Interviewer: What surface of the target does this nanobody cover?

Designer: A patch of short strands and adjoining loops on a GYF domain-containing protein from a Cloacimonadota bacterium, where aromatic side chains lie beside charged ones. All structures and binding effects here are computed, not measured.

Interviewer: The target sequence is: MSKWIYTKDGKNYGPMKVAKIAKAIFNSELELNDYILSAETQTWHKIKDIPEIMDIIHKPRRKHLFEDIDDSLLEEETED

The starting nanobody is: QVQLVESGGGLVQVGGSLRLSCVVSGSISSNSVFGWYRQAPGKRREMVADINSRGSTDYAGSVKGRFTISRDNAKKTSYLQMNNVKPEDTGVYYCRLLSGGSYWGQGTQVTVSS

The two are predicted to dock like this:
Amino acid sequence: MSKWIYTKDGKNYGPMKVAKIAKAIFNSELELNDYILSAETQTWHKIKDIPEIMDIIHKPRRKHLFEDIDDSLLEEETED
Amino acid sequence: QVQLVESGGGLVQVGGSLRLSCVVSGSISSNSVFGWYRQAPGKRREMVADINSRGSTDYAGSVKGRFTISRDNAKKTSYLQMNNVKPEDTGVYYCRLLSGGSYWGQGTQVTVSS
Repeated sequence: MSKWIYTKDGKNYGPMKVAKIAKAIFNSELELNDYILSAETQTWHKIKDIPEIMDIIHKPRRKHLFEDIDDSLLEEETED
Repeated sequence: QVQLVESGGGLVQVGGSLRLSCVVSGSISSNSVFGWYRQAPGKRREMVADINSRGSTDYAGSVKGRFTISRDNAKKTSYLQMNNVKPEDTGVYYCRLLSGGSYWGQGTQVTVSS
């Protein structure tokens, strides 16, 4: 249910679900020390301090799951 | 309009100390974050330290134990106390504010001389 916004090079990305944030981290577009904005509370949080994101990132990585990232976590969150 | 003004940069000898200040003009949200970043010649801008509105801090490993970030909410100011400075600390130091939006200062030069 949580949705997040990040800023890069003066542009906002989101609101998006945690799966898309995790994908941005995997693609090196975000780092764990970066701050992202909660769309629900309008508060800034450091990624490494967000349990539901860290839980996704620390899941045991399976080759097939990683290559076919869960679409249910990625759907419905295009804000651009 | 939110603006950040850094001060306190300059020349400092190896092993010395320097205190940077960042004063915010305009409104700051109750959940704001101050950050200090630096950029050395030929390197990427890197996080040095940050502090949230509750006073919780984080540091880059290269400065932990030597630098201390603080904030004074009444003065809308953040400080970076730099102790035991090393040549590797040379660079432009930027203040960042996360408050409604993301804002940067213009930077202040710190040069560590031997």

Numbering runs sequentially along each chain, not by an antibody scheme. Where do the two meet?

Designer: The binder's Val33 rests against target Tyr35, its Leu98 against Tyr35 and Trp44, and its framework Met47 against Asn33. Binder Asp50 contacts target Tyr35 and Lys46, while Asp58 pairs with Lys46 and Lys48. Each mutant is built from and compared with the best design so far, the incumbent.

Interviewer: What does Ser99Ile do in the binder's CDR3 loop?

Designer: It ranks lower. Ser99 only grazes target Trp44, and with isoleucine the model cannot place the binder reliably, so the new contacts are unknown. A branched side chain may disturb the loop, but the old contact explains little.

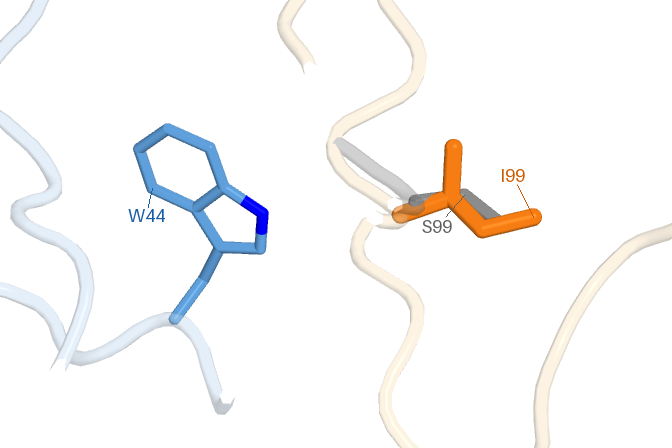
Ser99Ile laid onto the incumbent's pose near target Trp44, with the old side chain gray, the new one orange and the target blue. Throughout, dashed lines are the polar contacts of just the one model drawn; the text counts only contacts that most of the models share.

Interviewer: And Leu98Asp with Ser102Thr, both in CDR3?

Designer: That pair is expected to hurt. Leu98 lies against target Tyr35 and Trp44, while Ser102 just brushes Trp44. The mutant has no dependable pose. Trading a greasy side chain for a short, charged one beside aromatic rings is a plausible cost, though the swaps aren't separated here.

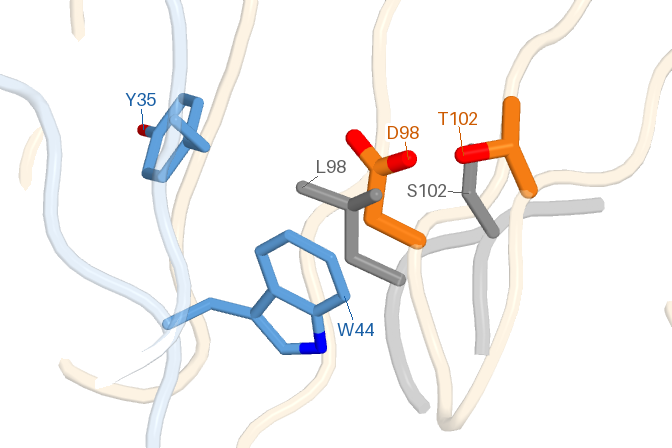
Leu98Asp and Ser102Thr with target Tyr35 and Trp44.

Interviewer: How about Asn52Ser in CDR2?

Designer: It ranks about the same, so the incumbent stays. Neither asparagine nor serine keeps up a contact with the target, which fits the lack of effect.

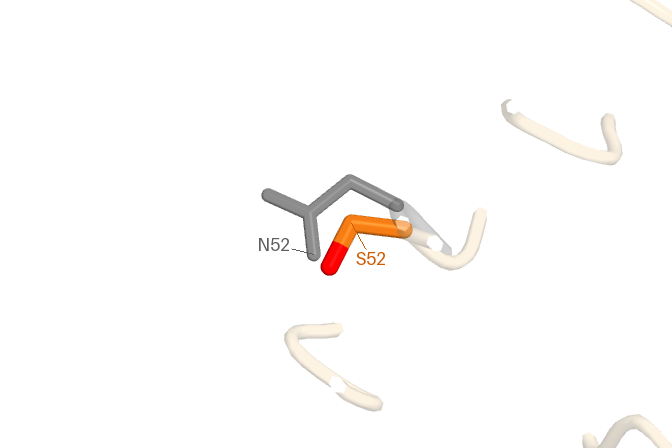
Asn52Ser, with no target residue near enough to draw.

Interviewer: What happens with Asp50Gly in CDR2, together with Ser102Met?

Designer: This mutant is predicted to bind worse. Asp50 sits against target Tyr35, hydrogen-bonds to it and forms a salt bridge with Lys46. Glycine has no side chain for any of that. Ser102 has little contact to lose, but the binder's placement becomes uncertain, and methionine may share the blame.

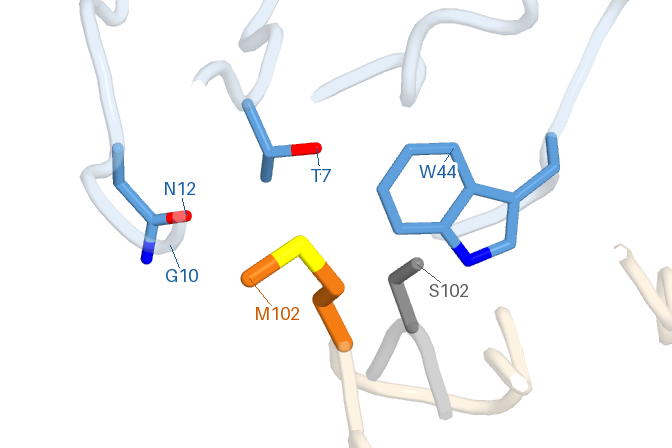
Ser102Met with target Thr7, Gly10, Asn12 and Trp44.

Interviewer: What about Leu98Glu alone?

Designer: It is less likely to bind, by the model. Leucine's packing against target Tyr35 and Trp44 gives way to an unresolved interface. Glutamate reaches farther than aspartate, but its charge is also costly to remove from water, which suggests these rings are poor partners for an acid at 98.

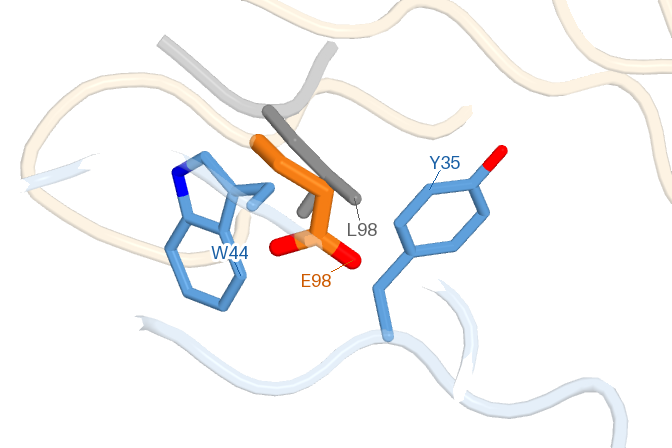
Leu98Glu beside target Tyr35 and Trp44.

Interviewer: How does Asp58Tyr fare in CDR2?

Designer: It ranks lower. Asp58 forms salt bridges with target Lys46, on a strand, and Lys48, in a loop. No trustworthy arrangement emerges with tyrosine, probably because a bulky, neutral ring cannot balance those positive charges.

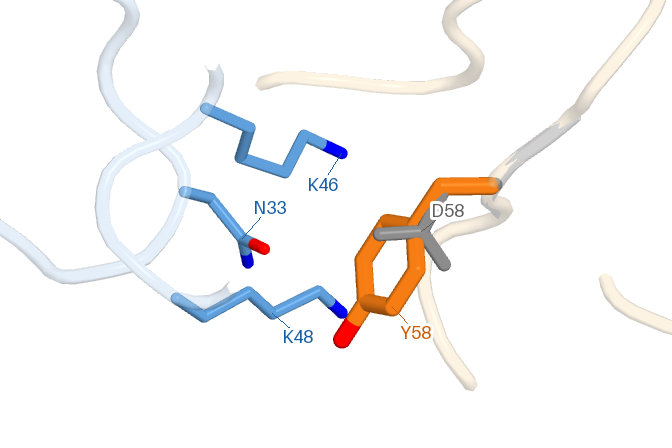
Asp58Tyr laid onto the incumbent's pose, with target Asn33, Lys46 and Lys48.

Interviewer: And Asp50Arg?

Designer: The swap is expected to hurt. It replaces the acid that engages target Tyr35 and Lys46 with a long, positive side chain. Repulsion from Lys46 is a reasonable inference, although the predicted complex is too uncertain to show it.

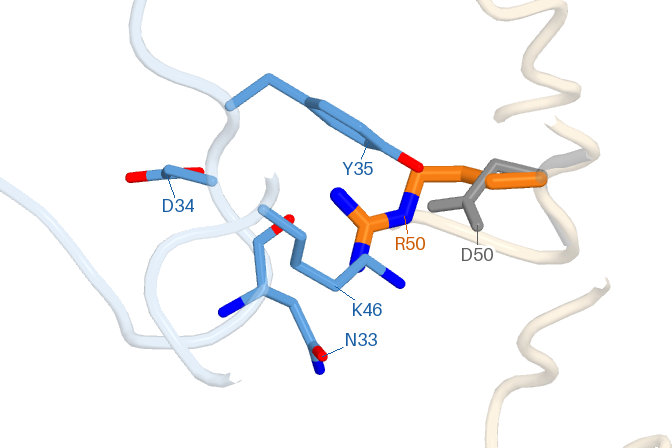
Asp50Arg overlaid on the incumbent's pose, with target Asn33, Asp34, Tyr35 and Lys46.

Interviewer: What comes of Asn31Ile in CDR1 plus Asp58Gln?

Designer: Together they are predicted to bind worse. Asn31 has only a glancing contact with target Thr43, whereas Asp58 holds Lys46 and Lys48. Glutamine can hydrogen-bond but cannot form a salt bridge, and the mutant finds no convincing position. Lost charge would fit the tyrosine result too, though Asn31Ile could contribute.

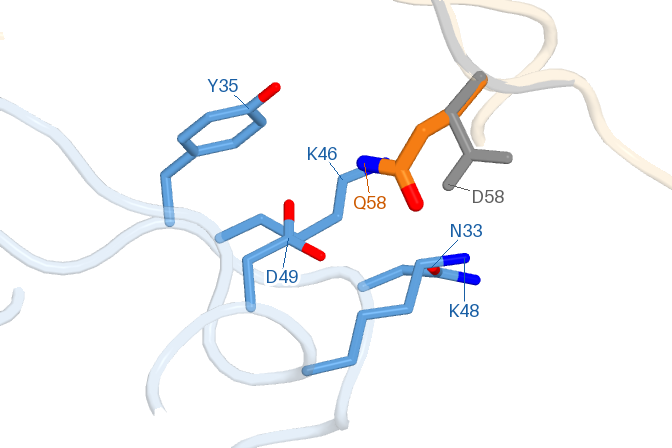
Asp58Gln laid onto the incumbent's pose, with target Asn33, Tyr35, Lys46, Lys48 and Asp49.

Interviewer: How about Val33Ile in CDR1 with Gly100Ser in CDR3?

Designer: This mutant ranks higher and becomes the incumbent, carrying both swaps forward. Val33 packs against target Tyr35, and isoleucine, one carbon larger, reaches Trp44 as well. Gly100 skims Trp44, while Ser100 has no lasting target contact. Elsewhere, binder Met47 loses its contact with target Asn33. Wider coverage of the aromatic patch is the likelier explanation, but neither swap is tested alone.

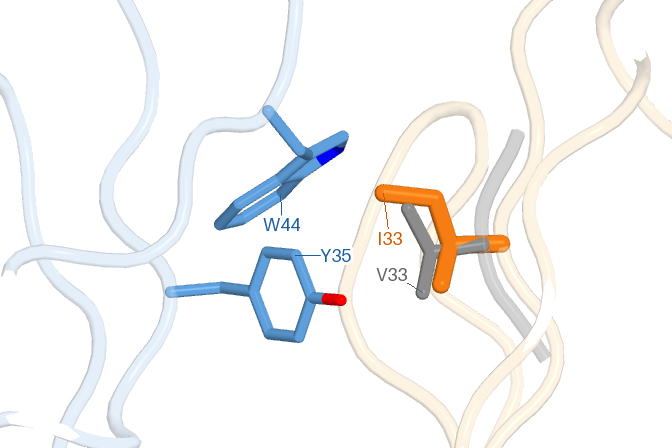
Val33Ile with target Tyr35 and Trp44.

Interviewer: What do Asn31Asp and Asp50Glu do together?

Designer: They make binding less likely, by the model. Asn31 hardly meets target Thr43, while Asp50 engages Tyr35 and Lys46, and the mutant's contacts can't be assigned. Glutamate keeps the charge but adds length, so exact reach may matter at 50. The accompanying swap leaves that tentative.

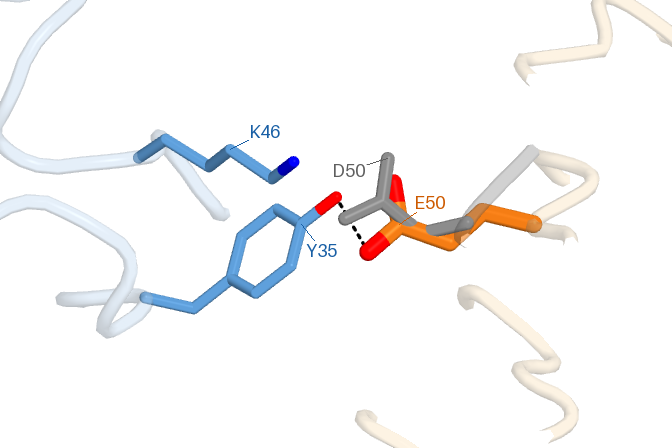
Asp50Glu with target Tyr35 and Lys46.

Interviewer: And Ile33Thr?

Designer: It is predicted to bind worse. Ile33 spans target Tyr35 and Trp44, and with threonine the binder has no settled placement. Threonine keeps the branching but is shorter and more polar, so it probably offers the rings too little hydrophobic surface.

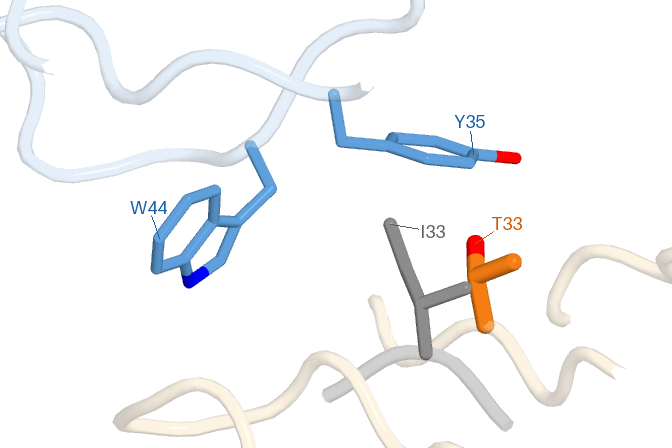
Ile33Thr beside target Tyr35 and Trp44.

Interviewer: Where does Ser99Arg land?

Designer: It ranks lower. In this incumbent, the backbone of Ser99 hydrogen-bonds to target Trp44. Arginine has the same backbone atoms, yet gives no reliable pose. Taken with the isoleucine result, this hints that the loop prefers a small residue here.

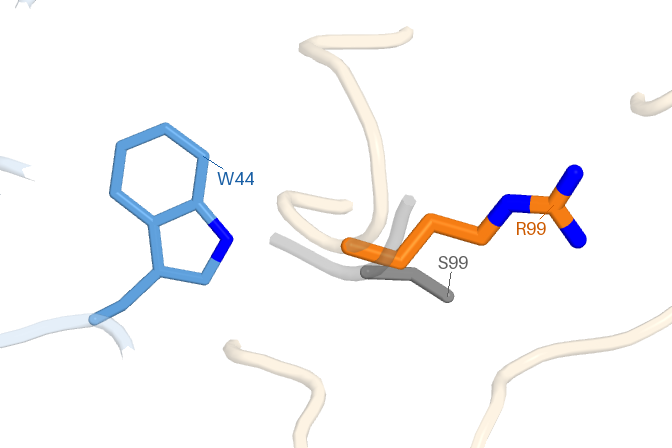
Ser99Arg near target Trp44.

Interviewer: What about Asp50Thr?

Designer: It is predicted to bind far worse. Threonine has no charge to pair with target Lys46, and its hydroxyl may not reproduce aspartate's hydrogen bond to Tyr35. With no credible complex to inspect, the contacts don't explain why this drop is so large.

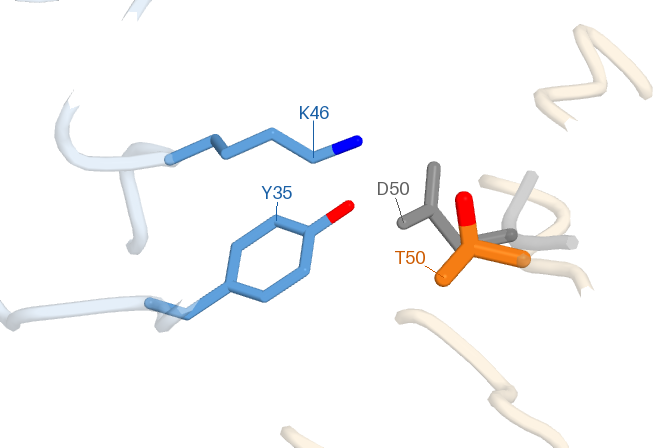
Asp50Thr with target Tyr35 and Lys46.

Interviewer: And Asp50Ser combined with Asp58Gly?

Designer: The combination is expected to hurt. It removes the acids facing target Lys46 and Lys48, including the one bonded to Tyr35, and leaves the binding mode undefined. That agrees with the other swaps at these positions, though the cost can't be divided between them.

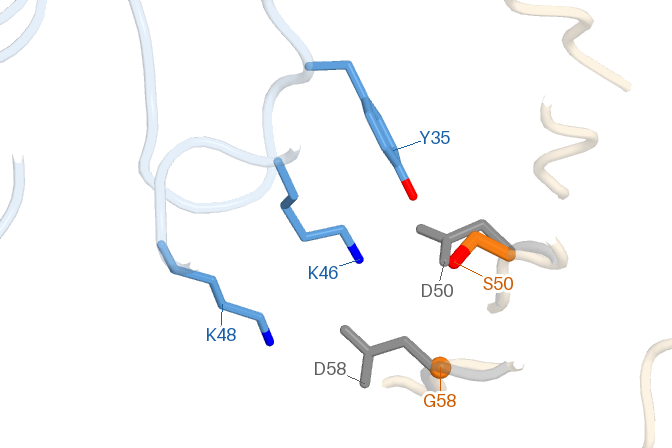
Asp50Ser and Asp58Gly laid onto the incumbent's pose, with target Tyr35, Lys46 and Lys48.

Interviewer: How does Ile33Tyr compare?

Designer: By the model, it is less likely to bind. Isoleucine fits against target Tyr35 and Trp44, whereas the tyrosine mutant can't be positioned with confidence. Its ring may be too large for the space. Alongside threonine, it suggests that position 33 suits a medium-sized aliphatic side chain.

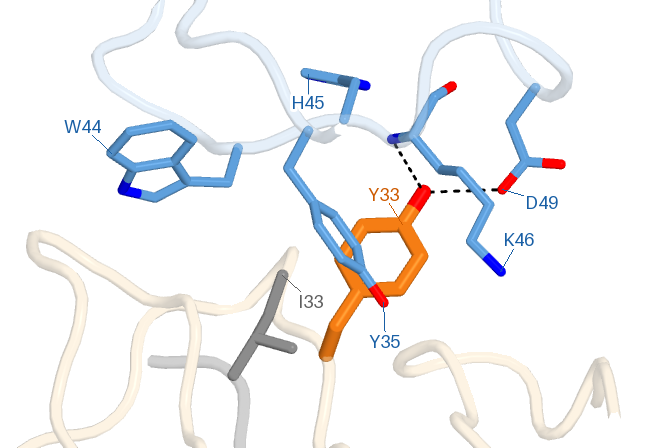
Ile33Tyr with target Tyr35, Trp44, His45, Lys46 and Asp49.

Interviewer: What does Ser102Tyr do?

Designer: It ranks lower. Ser102 makes only faint contact with target Trp44, and the mutant's interface is unresolved, so the contacts offer no clear cause. A large ring might crowd this end of CDR3.

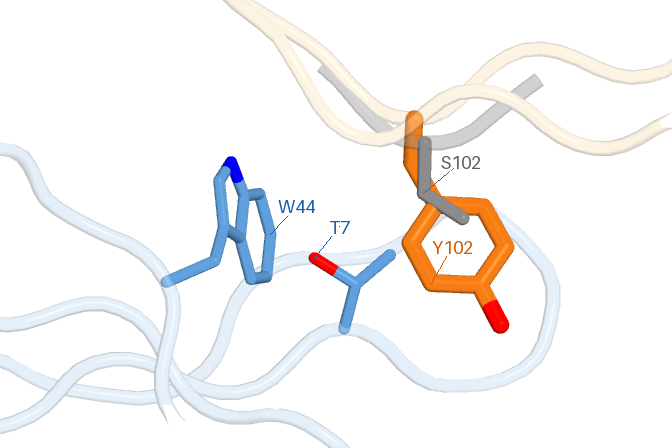
Ser102Tyr with target Thr7 and Trp44.

Interviewer: And Leu98Tyr?

Designer: This mutant is predicted to bind far better and takes over as the incumbent. Tyrosine keeps leucine's packing against target Tyr35 and Trp44 and adds a hydrogen bond to the backbone of Tyr35. Its ring plausibly supplies the nonpolar surface that the acids lack, while also carrying a polar tip.

Other contacts appear along the neighbouring target loop. Binder Tyr37, in the framework, hydrogen-bonds to target Asp34, and binder Arg96 forms a salt bridge with the same residue. Met47 also regains target Asn33. The gain may therefore reflect better seating of the whole face.

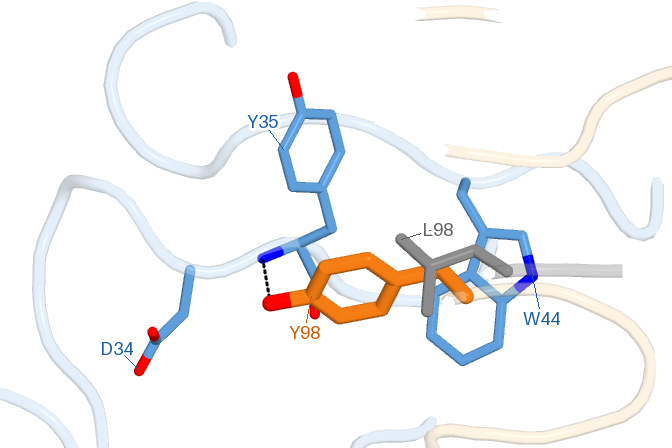
Leu98Tyr with target Asp34, Tyr35 and Trp44.

Interviewer: What about Gly101Met in CDR3?

Designer: It is expected to help, and it joins the incumbent. Glycine only brushes target Trp44, but methionine lies across Thr7 and Asn12, in strands, and Gly10, in the loop between them. The backbone of binder Ser102 also gains a hydrogen bond to target Thr7. A long, flexible side chain seems to suit this neighbouring surface, extending the interface beyond the aromatic patch.

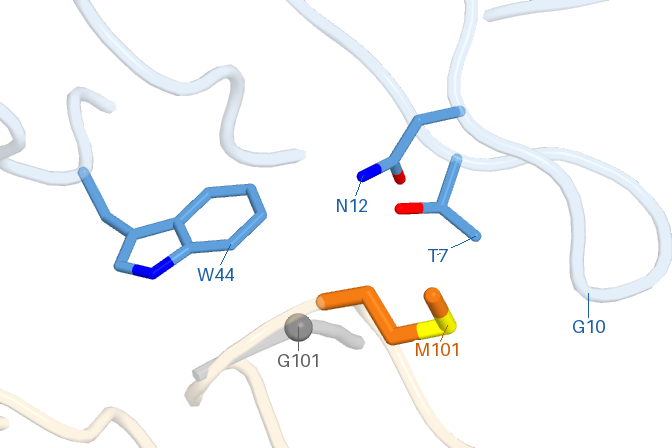
Gly101Met with target Thr7, Gly10, Asn12 and Trp44.

Interviewer: How does Asn31His fare?

Designer: Predicted binding is essentially unchanged, and the swap isn't kept. Asparagine now just skims target Trp44, and histidine does the same. Binder Ile33 loses its packing against Trp44, with no clear net effect on the ranking.

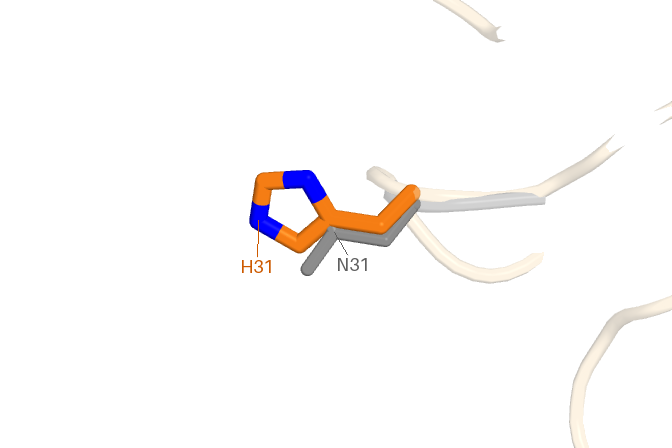
Asn31His, with no target residue close enough to be shown.

Interviewer: Which design is best overall?

Designer: The one carrying Val33Ile, Leu98Tyr, Gly100Ser and Gly101Met. It ranks far higher than the start, and its interface is predicted with confidence.

Its sequence is: QVQLVESGGGLVQVGGSLRLSCVVSGSISSNSIFGWYRQAPGKRREMVADINSRGSTDYAGSVKGRFTISRDNAKKTSYLQMNNVKPEDTGVYYCRLYSSMSYWGQGTQVTVSS

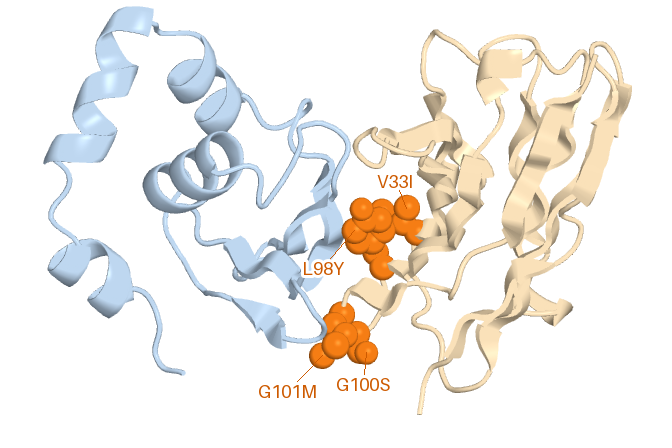
The whole final complex, with the target pale blue, the binder pale orange and the side chains that differ from the start as orange spheres.

Interviewer: So what does this target want from a binder?

Designer: The predictions favor covering target Tyr35 and Trp44 with a medium aliphatic side chain at binder position 33 and a tyrosine at 98, which both packs and hydrogen-bonds. They favor aspartate at 50, for target Tyr35 and Lys46, and at 58, for Lys46 and Lys48.

Around that core, they favor methionine at 101 to reach target Thr7, Gly10 and Asn12, and serines at 99 and 102, whose backbones bond to target Trp44 and Thr7 respectively. Binder Tyr37, Met47 and Arg96 support the modelled interface at target Asn33 and Asp34, though no swap tests them. The single swaps at 31 and 52 make little difference.

The predictions argue against replacing either aspartate, putting an acid at 98, using threonine or tyrosine at 33, or adding bulk at 99 or 102.